Q: The target is an antitoxin epsilon/PezA domain-containing protein from Fusobacteriales, or possibly one domain of it: MASLYEINLRREILREKSAEILADYDKYLDENNISYESLNPVRVLEKIISEIYRNIFKPEYETIEKLNEANIKLDLALEVLKKLN

The starting binder is a nanobody, numbered sequentially rather than by an antibody scheme: QVQLVESGGGLAKPGGSLRLSCVATGTIGFILIMGWYRQAPGKDRELVAEINANGNTKYADSVKGRFTISRDDAKNAVYLQMSDLKSEDTAVYYCNIRILNVDEDSFSIEDYWGQGTRVTVSS

Backbone model:
């Protein structure tokens, strides 16, 4: 069982990673005039990452399993971003 | 499920032209990238050209200025206009698409390939 110290360290790393990813997604969405209310899959993807950013310190992410799942999503979001640019 | 149908290959003389077409059918999400790869006998498959959803393109150095990629999102199609063909362009050409699938709380990238269309350039 991972310590709370180890979990919170991973949470901070993931919060920083998600913030950097969101900045790049917001740039893409702005450049392409994709509104917040859009059903465009890139906007929906940005909202998924934003949910991670906002909730990473909530109880949902208090396990290594959930932190690993979040990181997999962030890595995939980076892969998508590379294909968008 | 997505299926890719390629067409337009064949025999050409040096300096000639061919136009490859690839149409995607089935349950198609958001297409991130459409592209063409080629494989000559005994060689690895290599990128020829790709075009993303914004219309930004990337070309192999060997075809730059001679080949043009384009896409038609209404038809889920990608095209490769090949001009000034050379013998070194002889290969099997494969269509590739990469699709972003998004659900309420998850997403994935899916990779699809055509079966290939043969291009032969000889005098």
């Amino acid at each position: 069982m991972a310590s709370l110290y180890e979990i919170n360290l991973r949470r901070e790393i993931l919060r920083e990673k998600s913030a950097e990813i969101l900045a790049d997604y917001d740039k893409y969405l702005d450049e392409n005039n994709i509104s917040y209310e859009s059903l465009n899959p890139v906007r929906v993807l940005e909202k998924i990452i934003s949910e991670i950013y906002r909730n990473i310190f909530k109880p949902e992410y208090e396990t290594i399993e959930k932190l690993n799942e979040a990181n997999i999503k962030l890595d995939l979001a980076l892969e998508v971003l590379k294909k968008l640019n | 499920q997505v299926q890719l149908v390629e067409s337009g290959g064949g025999l050409a003389k040096p300096g000639g032209s061919l136009r490859l077409s690839c149409v995607a059918t089935g349950t198609i999400g958001f297409i991130l990238i459409m592209g063409w790869y080629r494989q000559a006998p005994g060689k690895d498959r290599e990128l020829v050209a790709e075009i993303n959803a914004n219309g930004n393109t990337k070309y192999a150095d060997s075809v730059k200025g001679r080949f043009t990629i384009s896409r038609d999102d209404a038809k889920n199609a990608v095209y490769l206009q090949m001009s000034d063909l050379k013998s070194e362009d002889t290969a099997v050409y494969y269509c590739n698409i990469r699709i972003l699938n998004v659900d309420e709380d998850s997403f994935s990238i899916e990779d699809y390939w055509g079966q290939g269309t043969r291009v032969t350039v000889s005098s």

Where do they meet?

A: The nanobody's three CDR loops cover a mostly helical site, where target residues such as Pro41, Leu45, Ile48, Val80 and Leu84 form a hydrophobic surface beside Lys73 and Lys83. Every structure and outcome here is computed, not measured.

Q: The first mutant changes threonine 57 to isoleucine and arginine 98 to asparagine. What happens?

A: Thr57 in CDR2 has no steady contact, while Arg98 in CDR3 lies near target Lys83. Predicted affinity increases, making this the incumbent, the best design so far and the base for further swaps. Ile57 finds no partner, but Asn98 rests against Lys83. Relief of charge repulsion is the likely reason, though neither swap is isolated.

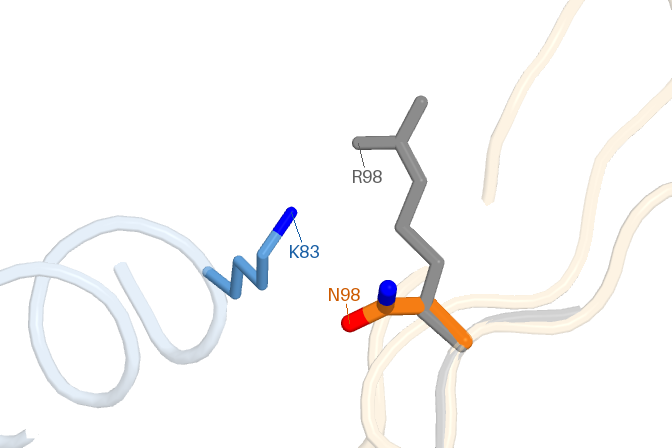
Arginine 98 to asparagine beside target Lys83, with the old side chain gray, the new one orange and target residues blue. In every panel, a dashed line is a polar contact in that particular model; only those that persist from model to model count as bonds in the text.

Q: What about asparagine 54 to arginine?

A: In CDR2, Asn54 lies against target Tyr28, hydrogen bonding to it and to the Leu84 backbone. The swap is predicted to stabilize the complex and is kept. Arg54 contacts both, forms a salt bridge with target Glu31 and hydrogen bonds to Asn85, whose backbone also gains a bond from binder Asn56. Arginine's reach and charge probably suit this polar edge.

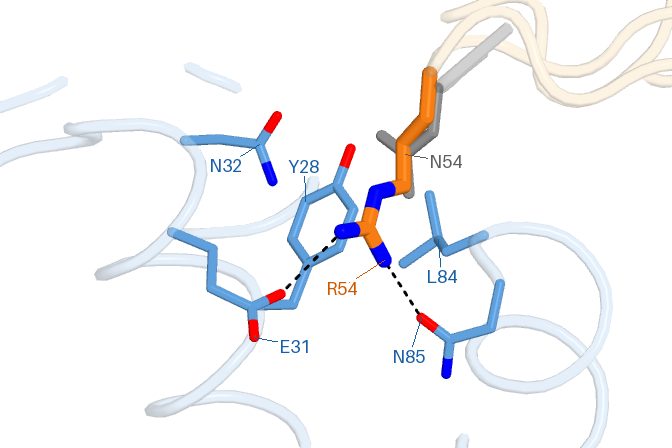
Asparagine 54 to arginine among target Tyr28, Glu31, Leu84 and Asn85.

Q: And isoleucine 33 to asparagine, asparagine 56 to leucine and valine 102 to isoleucine together?

A: Ile33 in CDR1 touches target Lys83, Asn56 bonds to target Asn85, and Val102 in CDR3 covers target Pro41 and Val44. Predicted affinity decreases, so the incumbent stays. Ile102 adds target Leu45, but Asn33 loses contact, Leu56 offers only packing, and binder Arg54 loses its salt bridge. These losses may outweigh the added contact.

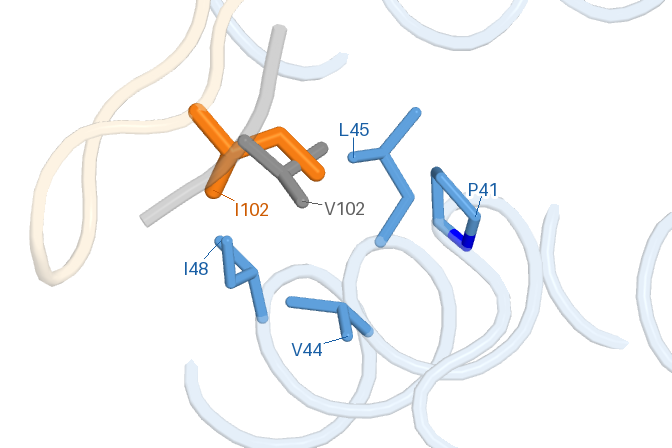
Valine 102 to isoleucine near target Pro41, Val44 and Leu45.

Q: How does CDR3 take aspartate 103 to proline with serine 106 to aspartate?

A: Both original residues graze target Ile48, and Asp103 also brushes target Val44. The pair is predicted to destabilize the complex greatly and is dropped. Pro103 has no steady contact, Asp106 skims target Ile48 and Lys73, and binder Phe107 loses target Ile49 and Ala77. Proline may distort the loop, although this mutant cannot separate the swaps.

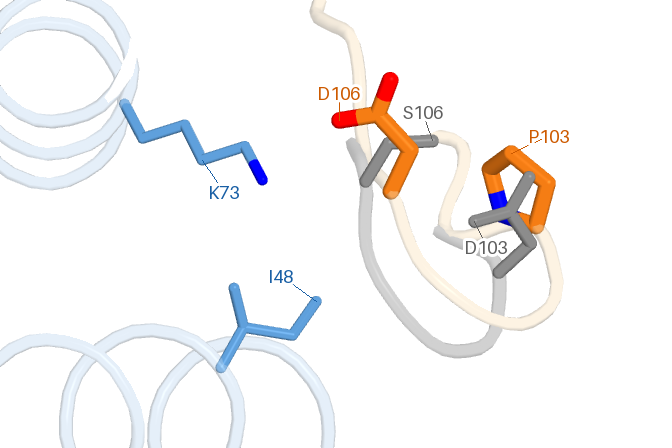
Aspartate 103 to proline and serine 106 to aspartate near target Ile48 and Lys73.

Q: What does glycine 29 to proline do?

A: Gly29 in CDR1 has no consistent target partner. Predicted affinity is about the same, and the incumbent stands. Pro29 has no partner either, and the loop seems to tolerate its rigidity.

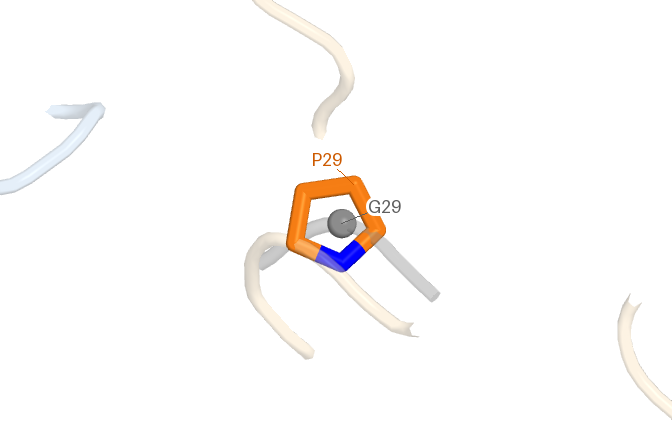
Glycine 29 to proline, with no target residue close enough to draw.

Q: And serine 106 to aspartate alone?

A: Ser106 only brushes target Ile48. The swap leaves predicted affinity essentially unchanged and is not kept. Asp106 grazes target Ile48 and Lys73 without forming a salt bridge. This points to binder Pro103, alone or in combination, as the problem in the earlier pair.

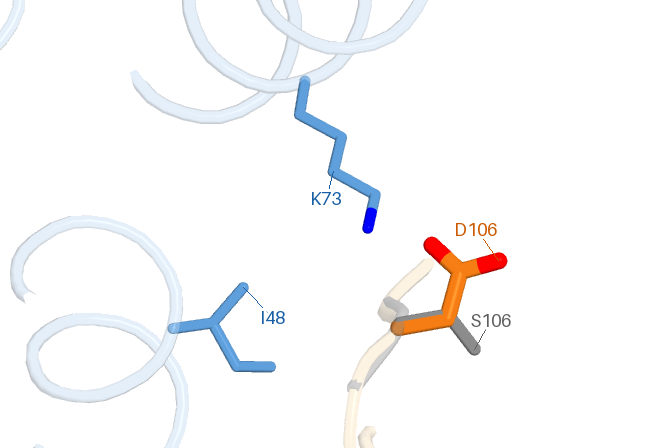
Serine 106 to aspartate beside target Ile48 and Lys73.

Q: What follows from arginine 54 to lysine plus phenylalanine 107 to aspartate?

A: Arg54 bonds to target Glu31 and Asn85, while Phe107 in CDR3 nestles among target Leu45, Ile48, Ile49, Lys73, Leu76 and Ala77. Predicted affinity decreases sharply, and the incumbent remains. Lys54 retains only target Tyr28, Asp107 hardly reaches the pocket, and binder Asn56 and Asp105 lose their hydrogen bonds. A small charged group in a hydrophobic pocket is probably costly, but both swaps may contribute.

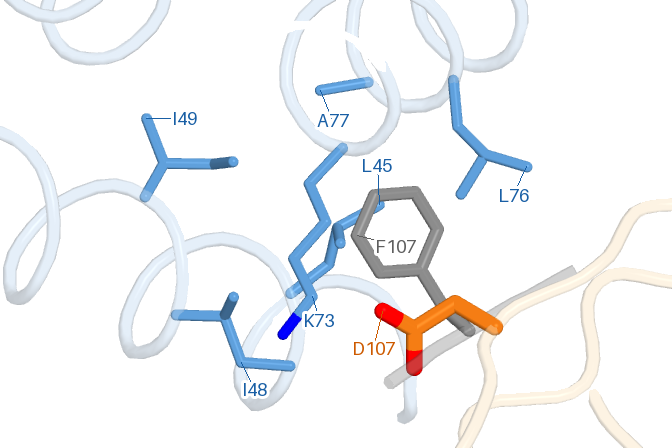
Phenylalanine 107 to aspartate among target Leu45, Ile48, Lys73 and Leu76.

Q: How about phenylalanine 30 to serine?

A: Phe30 in CDR1 lies across target Pro41, Val42 and Leu84. This swap is predicted to destabilize the complex strongly and is discarded. Ser30 holds only Pro41, although binder Leu32 picks up target Val80. Serine seems too small and polar to cover this patch.

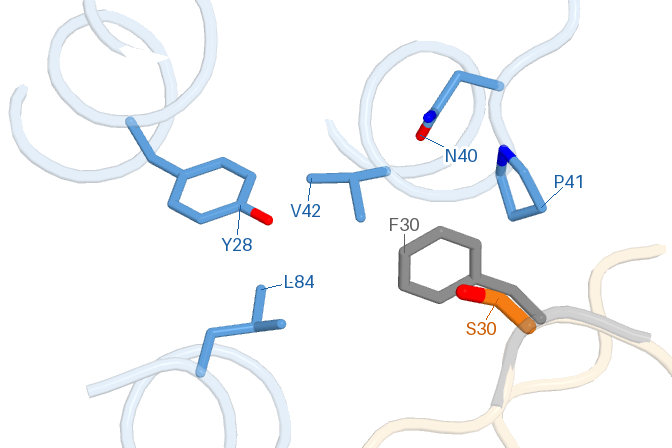
Phenylalanine 30 to serine near target Pro41, Val42 and Leu84.

Q: In the same loop, what about leucine 32 to glutamine?

A: Leu32 sits against target Lys83 and Leu84. There is a large decrease in predicted affinity, so leucine stays. Gln32 keeps only Lys83, and binder Phe30 slips off target Val42. A polar amide is probably a poor partner for the target's leucine.

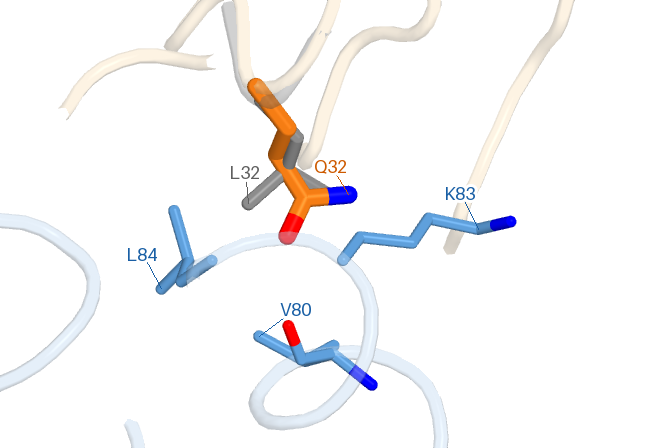
Leucine 32 to glutamine near target Val80, Lys83 and Leu84.

Q: Suppose a mutant combines glycine 29 to proline, alanine 53 to asparagine and serine 106 to aspartate?

A: Gly29 and CDR2's Ala53 lack steady contacts, and Ser106 grazes target Ile48. Predicted affinity increases, and all three swaps enter the incumbent. Pro29 and Asn53 have no regular partners, and Asp106 merely skims target Ile48 and Lys73. Elsewhere, binder Leu32 gains target Val80 and binder Asn98 hydrogen bonds to target Lys83, while binder Arg54 leaves target Tyr28. Since the other two swaps are neutral singly, Asn53 or the combination may reposition the loops, but the swapped residues' contacts do not explain the gain.

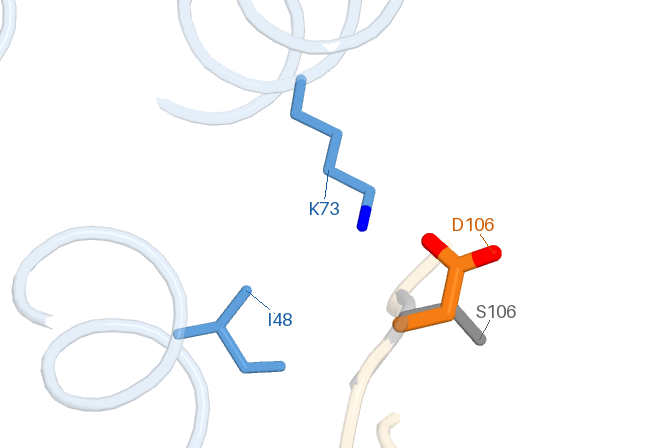
Serine 106 to aspartate with target Ile48 and Lys73.

Q: What of asparagine 98 to aspartate, leucine 100 to proline and aspartate 106 to glutamate, all in CDR3?

A: Asn98 bonds to target Lys83, Leu100 covers target Pro41, Leu45 and Val80, and Asp106 brushes target Ile48 and Lys73. Predicted affinity decreases steeply, and the incumbent holds. The mutant cannot be placed reliably on the target, so its contacts are unknown. Proline might both remove packing and bend the loop, but the cause is uncertain.

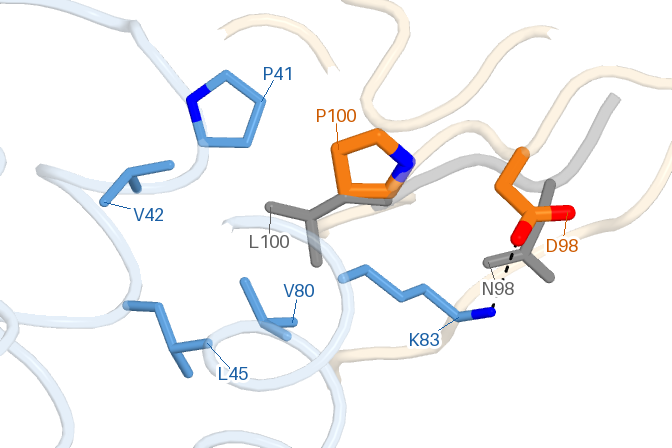
Leucine 100 to proline and asparagine 98 to aspartate, with target Pro41, Leu45, Val80 and Lys83.

Q: And asparagine 98 to leucine, glutamate 104 to leucine and aspartate 105 to proline?

A: Asn98 bonds to target Lys83, Glu104 grazes target Ile48, and the Asp105 backbone bonds to target Lys73. Together the swaps are predicted to destabilize the complex, and none is kept. Leu104 settles on target Val44 and Ile48, Pro105 preserves the backbone bond, and binder Asp106 gains a salt bridge to Lys73. However, Leu98 touches Lys83 without bonding, and binder Leu32 loses target Val80. Those losses may matter more than the gains.

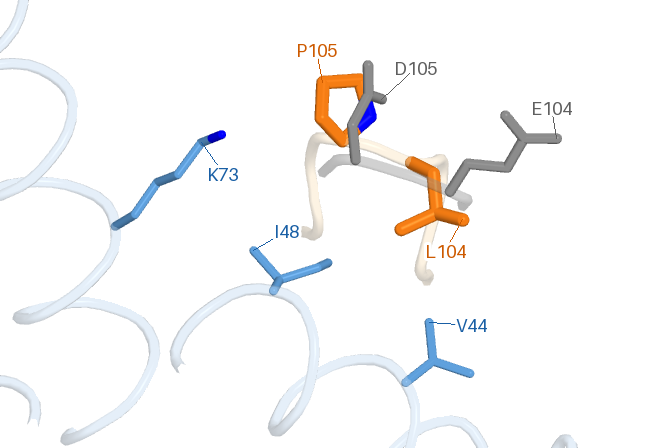
Aspartate 105 to proline and glutamate 104 to leucine near target Val44, Ile48 and Lys73.

Q: How does asparagine 56 to threonine fare with phenylalanine 107 to tryptophan?

A: Asn56 bonds to the target's Asn85 backbone, and Phe107 fills the pocket that includes target Ile49. Predicted affinity decreases greatly, leaving the incumbent in place. Thr56 keeps the bond, but Trp107 misses Ile49 and binder Leu32 loses target Val80. The larger ring may seat poorly, though its effect is not isolated.

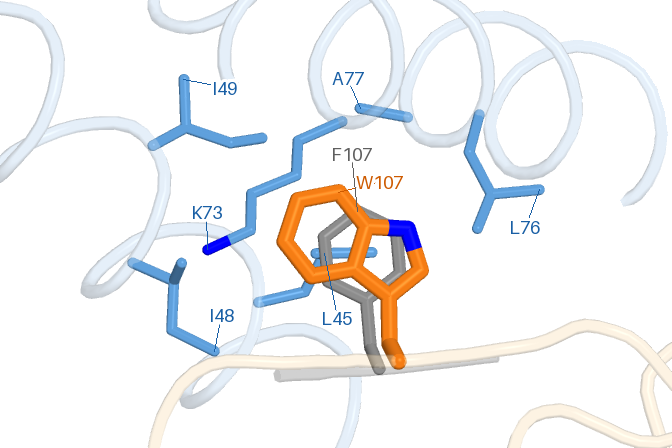
Phenylalanine 107 to tryptophan among target Leu45, Ile48, Ile49 and Leu76.

Q: What about three reversions: arginine 54 to asparagine, asparagine 98 to arginine and aspartate 106 to serine?

A: Arg54 engages target Glu31 and Asn85, Asn98 bonds to target Lys83, and Asp106 skims target Ile48 and Lys73. The mutant is predicted to destabilize the complex severely and is set aside. Asn54 bonds only to the target's Leu84 backbone, Arg98 again faces Lys83, and Ser106 grazes Ile48. Losing an attraction while restoring a repulsion is the likely explanation.

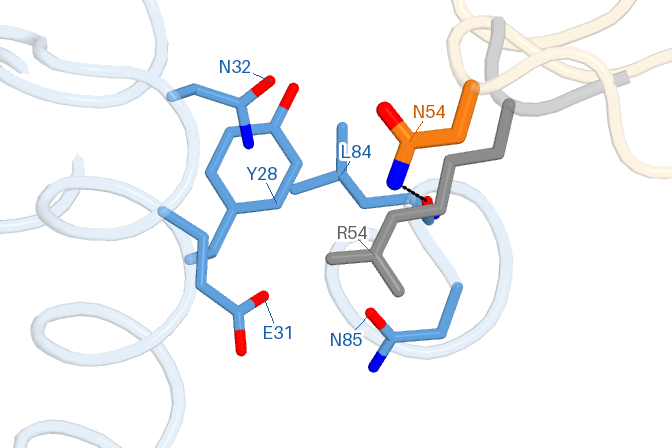
Arginine 54 to asparagine among target Tyr28, Glu31, Leu84 and Asn85.

Q: What happens with phenylalanine 30 to valine?

A: In the incumbent, Phe30 covers target Pro41 and Val42. Predicted affinity decreases sharply, so phenylalanine stays. Val30 touches the same pair, and binder Arg54 and Leu100 add packing, but binder Asn98 loses its bond to target Lys83. The contacts hardly explain so large a drop. Taken with the serine mutant, it suggests that the ring's bulk matters.

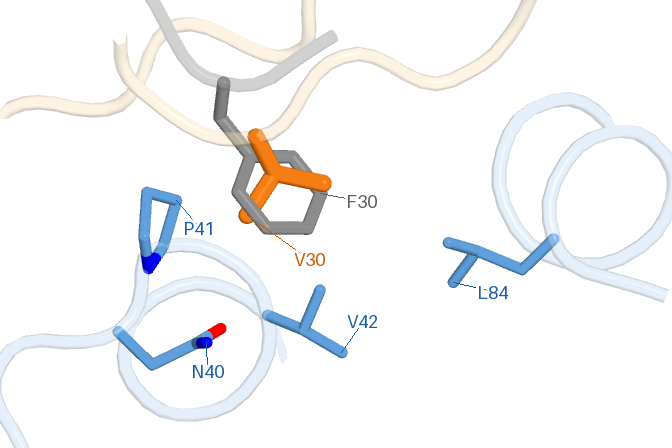
Phenylalanine 30 to valine near target Pro41, Val42 and Leu84.

Q: And leucine 32 to tryptophan with aspartate 105 to tyrosine?

A: Leu32 contacts target Val80, Lys83 and Leu84, and the Asp105 backbone bonds to target Lys73. These swaps are predicted to destabilize the complex greatly and are dropped. Trp32 retains only Lys83, while Tyr105 loses the bond and just brushes target Ile48 and Lys73. Either bulky ring could displace its loop.

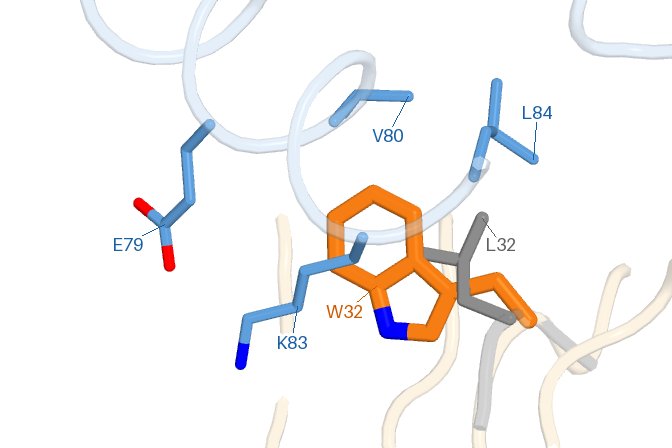
Leucine 32 to tryptophan near target Glu79, Val80, Lys83 and Leu84.

Q: What if leucine 32 to tryptophan comes with glutamate 104 to phenylalanine instead?

A: Leu32 has those same three partners, and Glu104 lightly touches target Ile48. Predicted affinity again decreases steeply, and the incumbent stays. No dependable arrangement of the complex emerges, so contacts cannot explain it. Trp32 is a suspect common to both mutants, but it never appears alone.

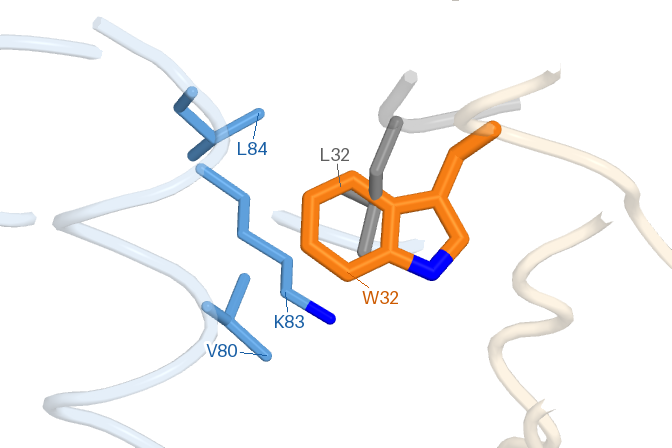
Leucine 32 to tryptophan with target Val80, Lys83 and Leu84.

Q: Which design is best overall?

A: It carries glycine 29 to proline, alanine 53 to asparagine, asparagine 54 to arginine, threonine 57 to isoleucine, arginine 98 to asparagine and serine 106 to aspartate. Predicted affinity increases greatly over the start, and the interface is modelled with confidence.

Its sequence is: QVQLVESGGGLAKPGGSLRLSCVATGTIPFILIMGWYRQAPGKDRELVAEINNRGNIKYADSVKGRFTISRDDAKNAVYLQMSDLKSEDTAVYYCNINILNVDEDDFSIEDYWGQGTRVTVSS

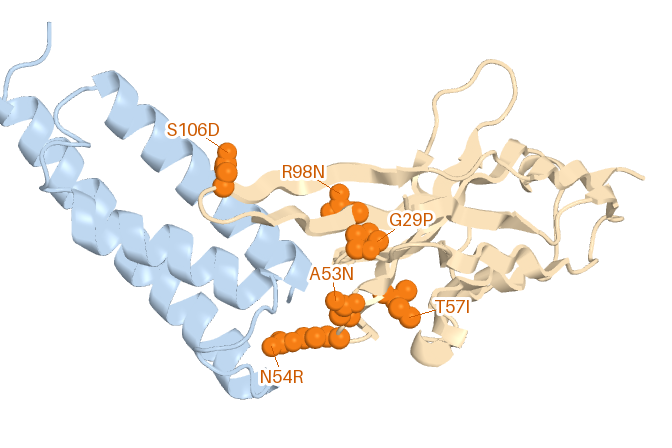
The final complex, with the target pale blue, the binder pale orange and side chains that differ from the start as orange spheres.

Q: What does this target want from a binder?

A: The predictions favor closely fitted hydrophobic side chains: binder Phe107 in the pocket around target Ile49 and Leu76, binder Phe30 over target Pro41 and Val42, and binder Leu32 against target Val80 and Leu84. Binder Ile33, Leu100, Val102 and Ile109 complete that surface, though none is tested alone.

At the edges, they favor arginine at binder position 54, reaching target Glu31 and Asn85, and a neutral hydrogen bonding residue at binder position 98, beside target Lys83. Binder Asn56 and the Asp105 backbone add further bonds.

They disfavor a small residue at binder position 30 or a polar one at 32. Judging less directly from combined swaps, they also disfavor positive charge at 98, aspartate at 107, tryptophan at 32 or 107, and proline at 100 or 103.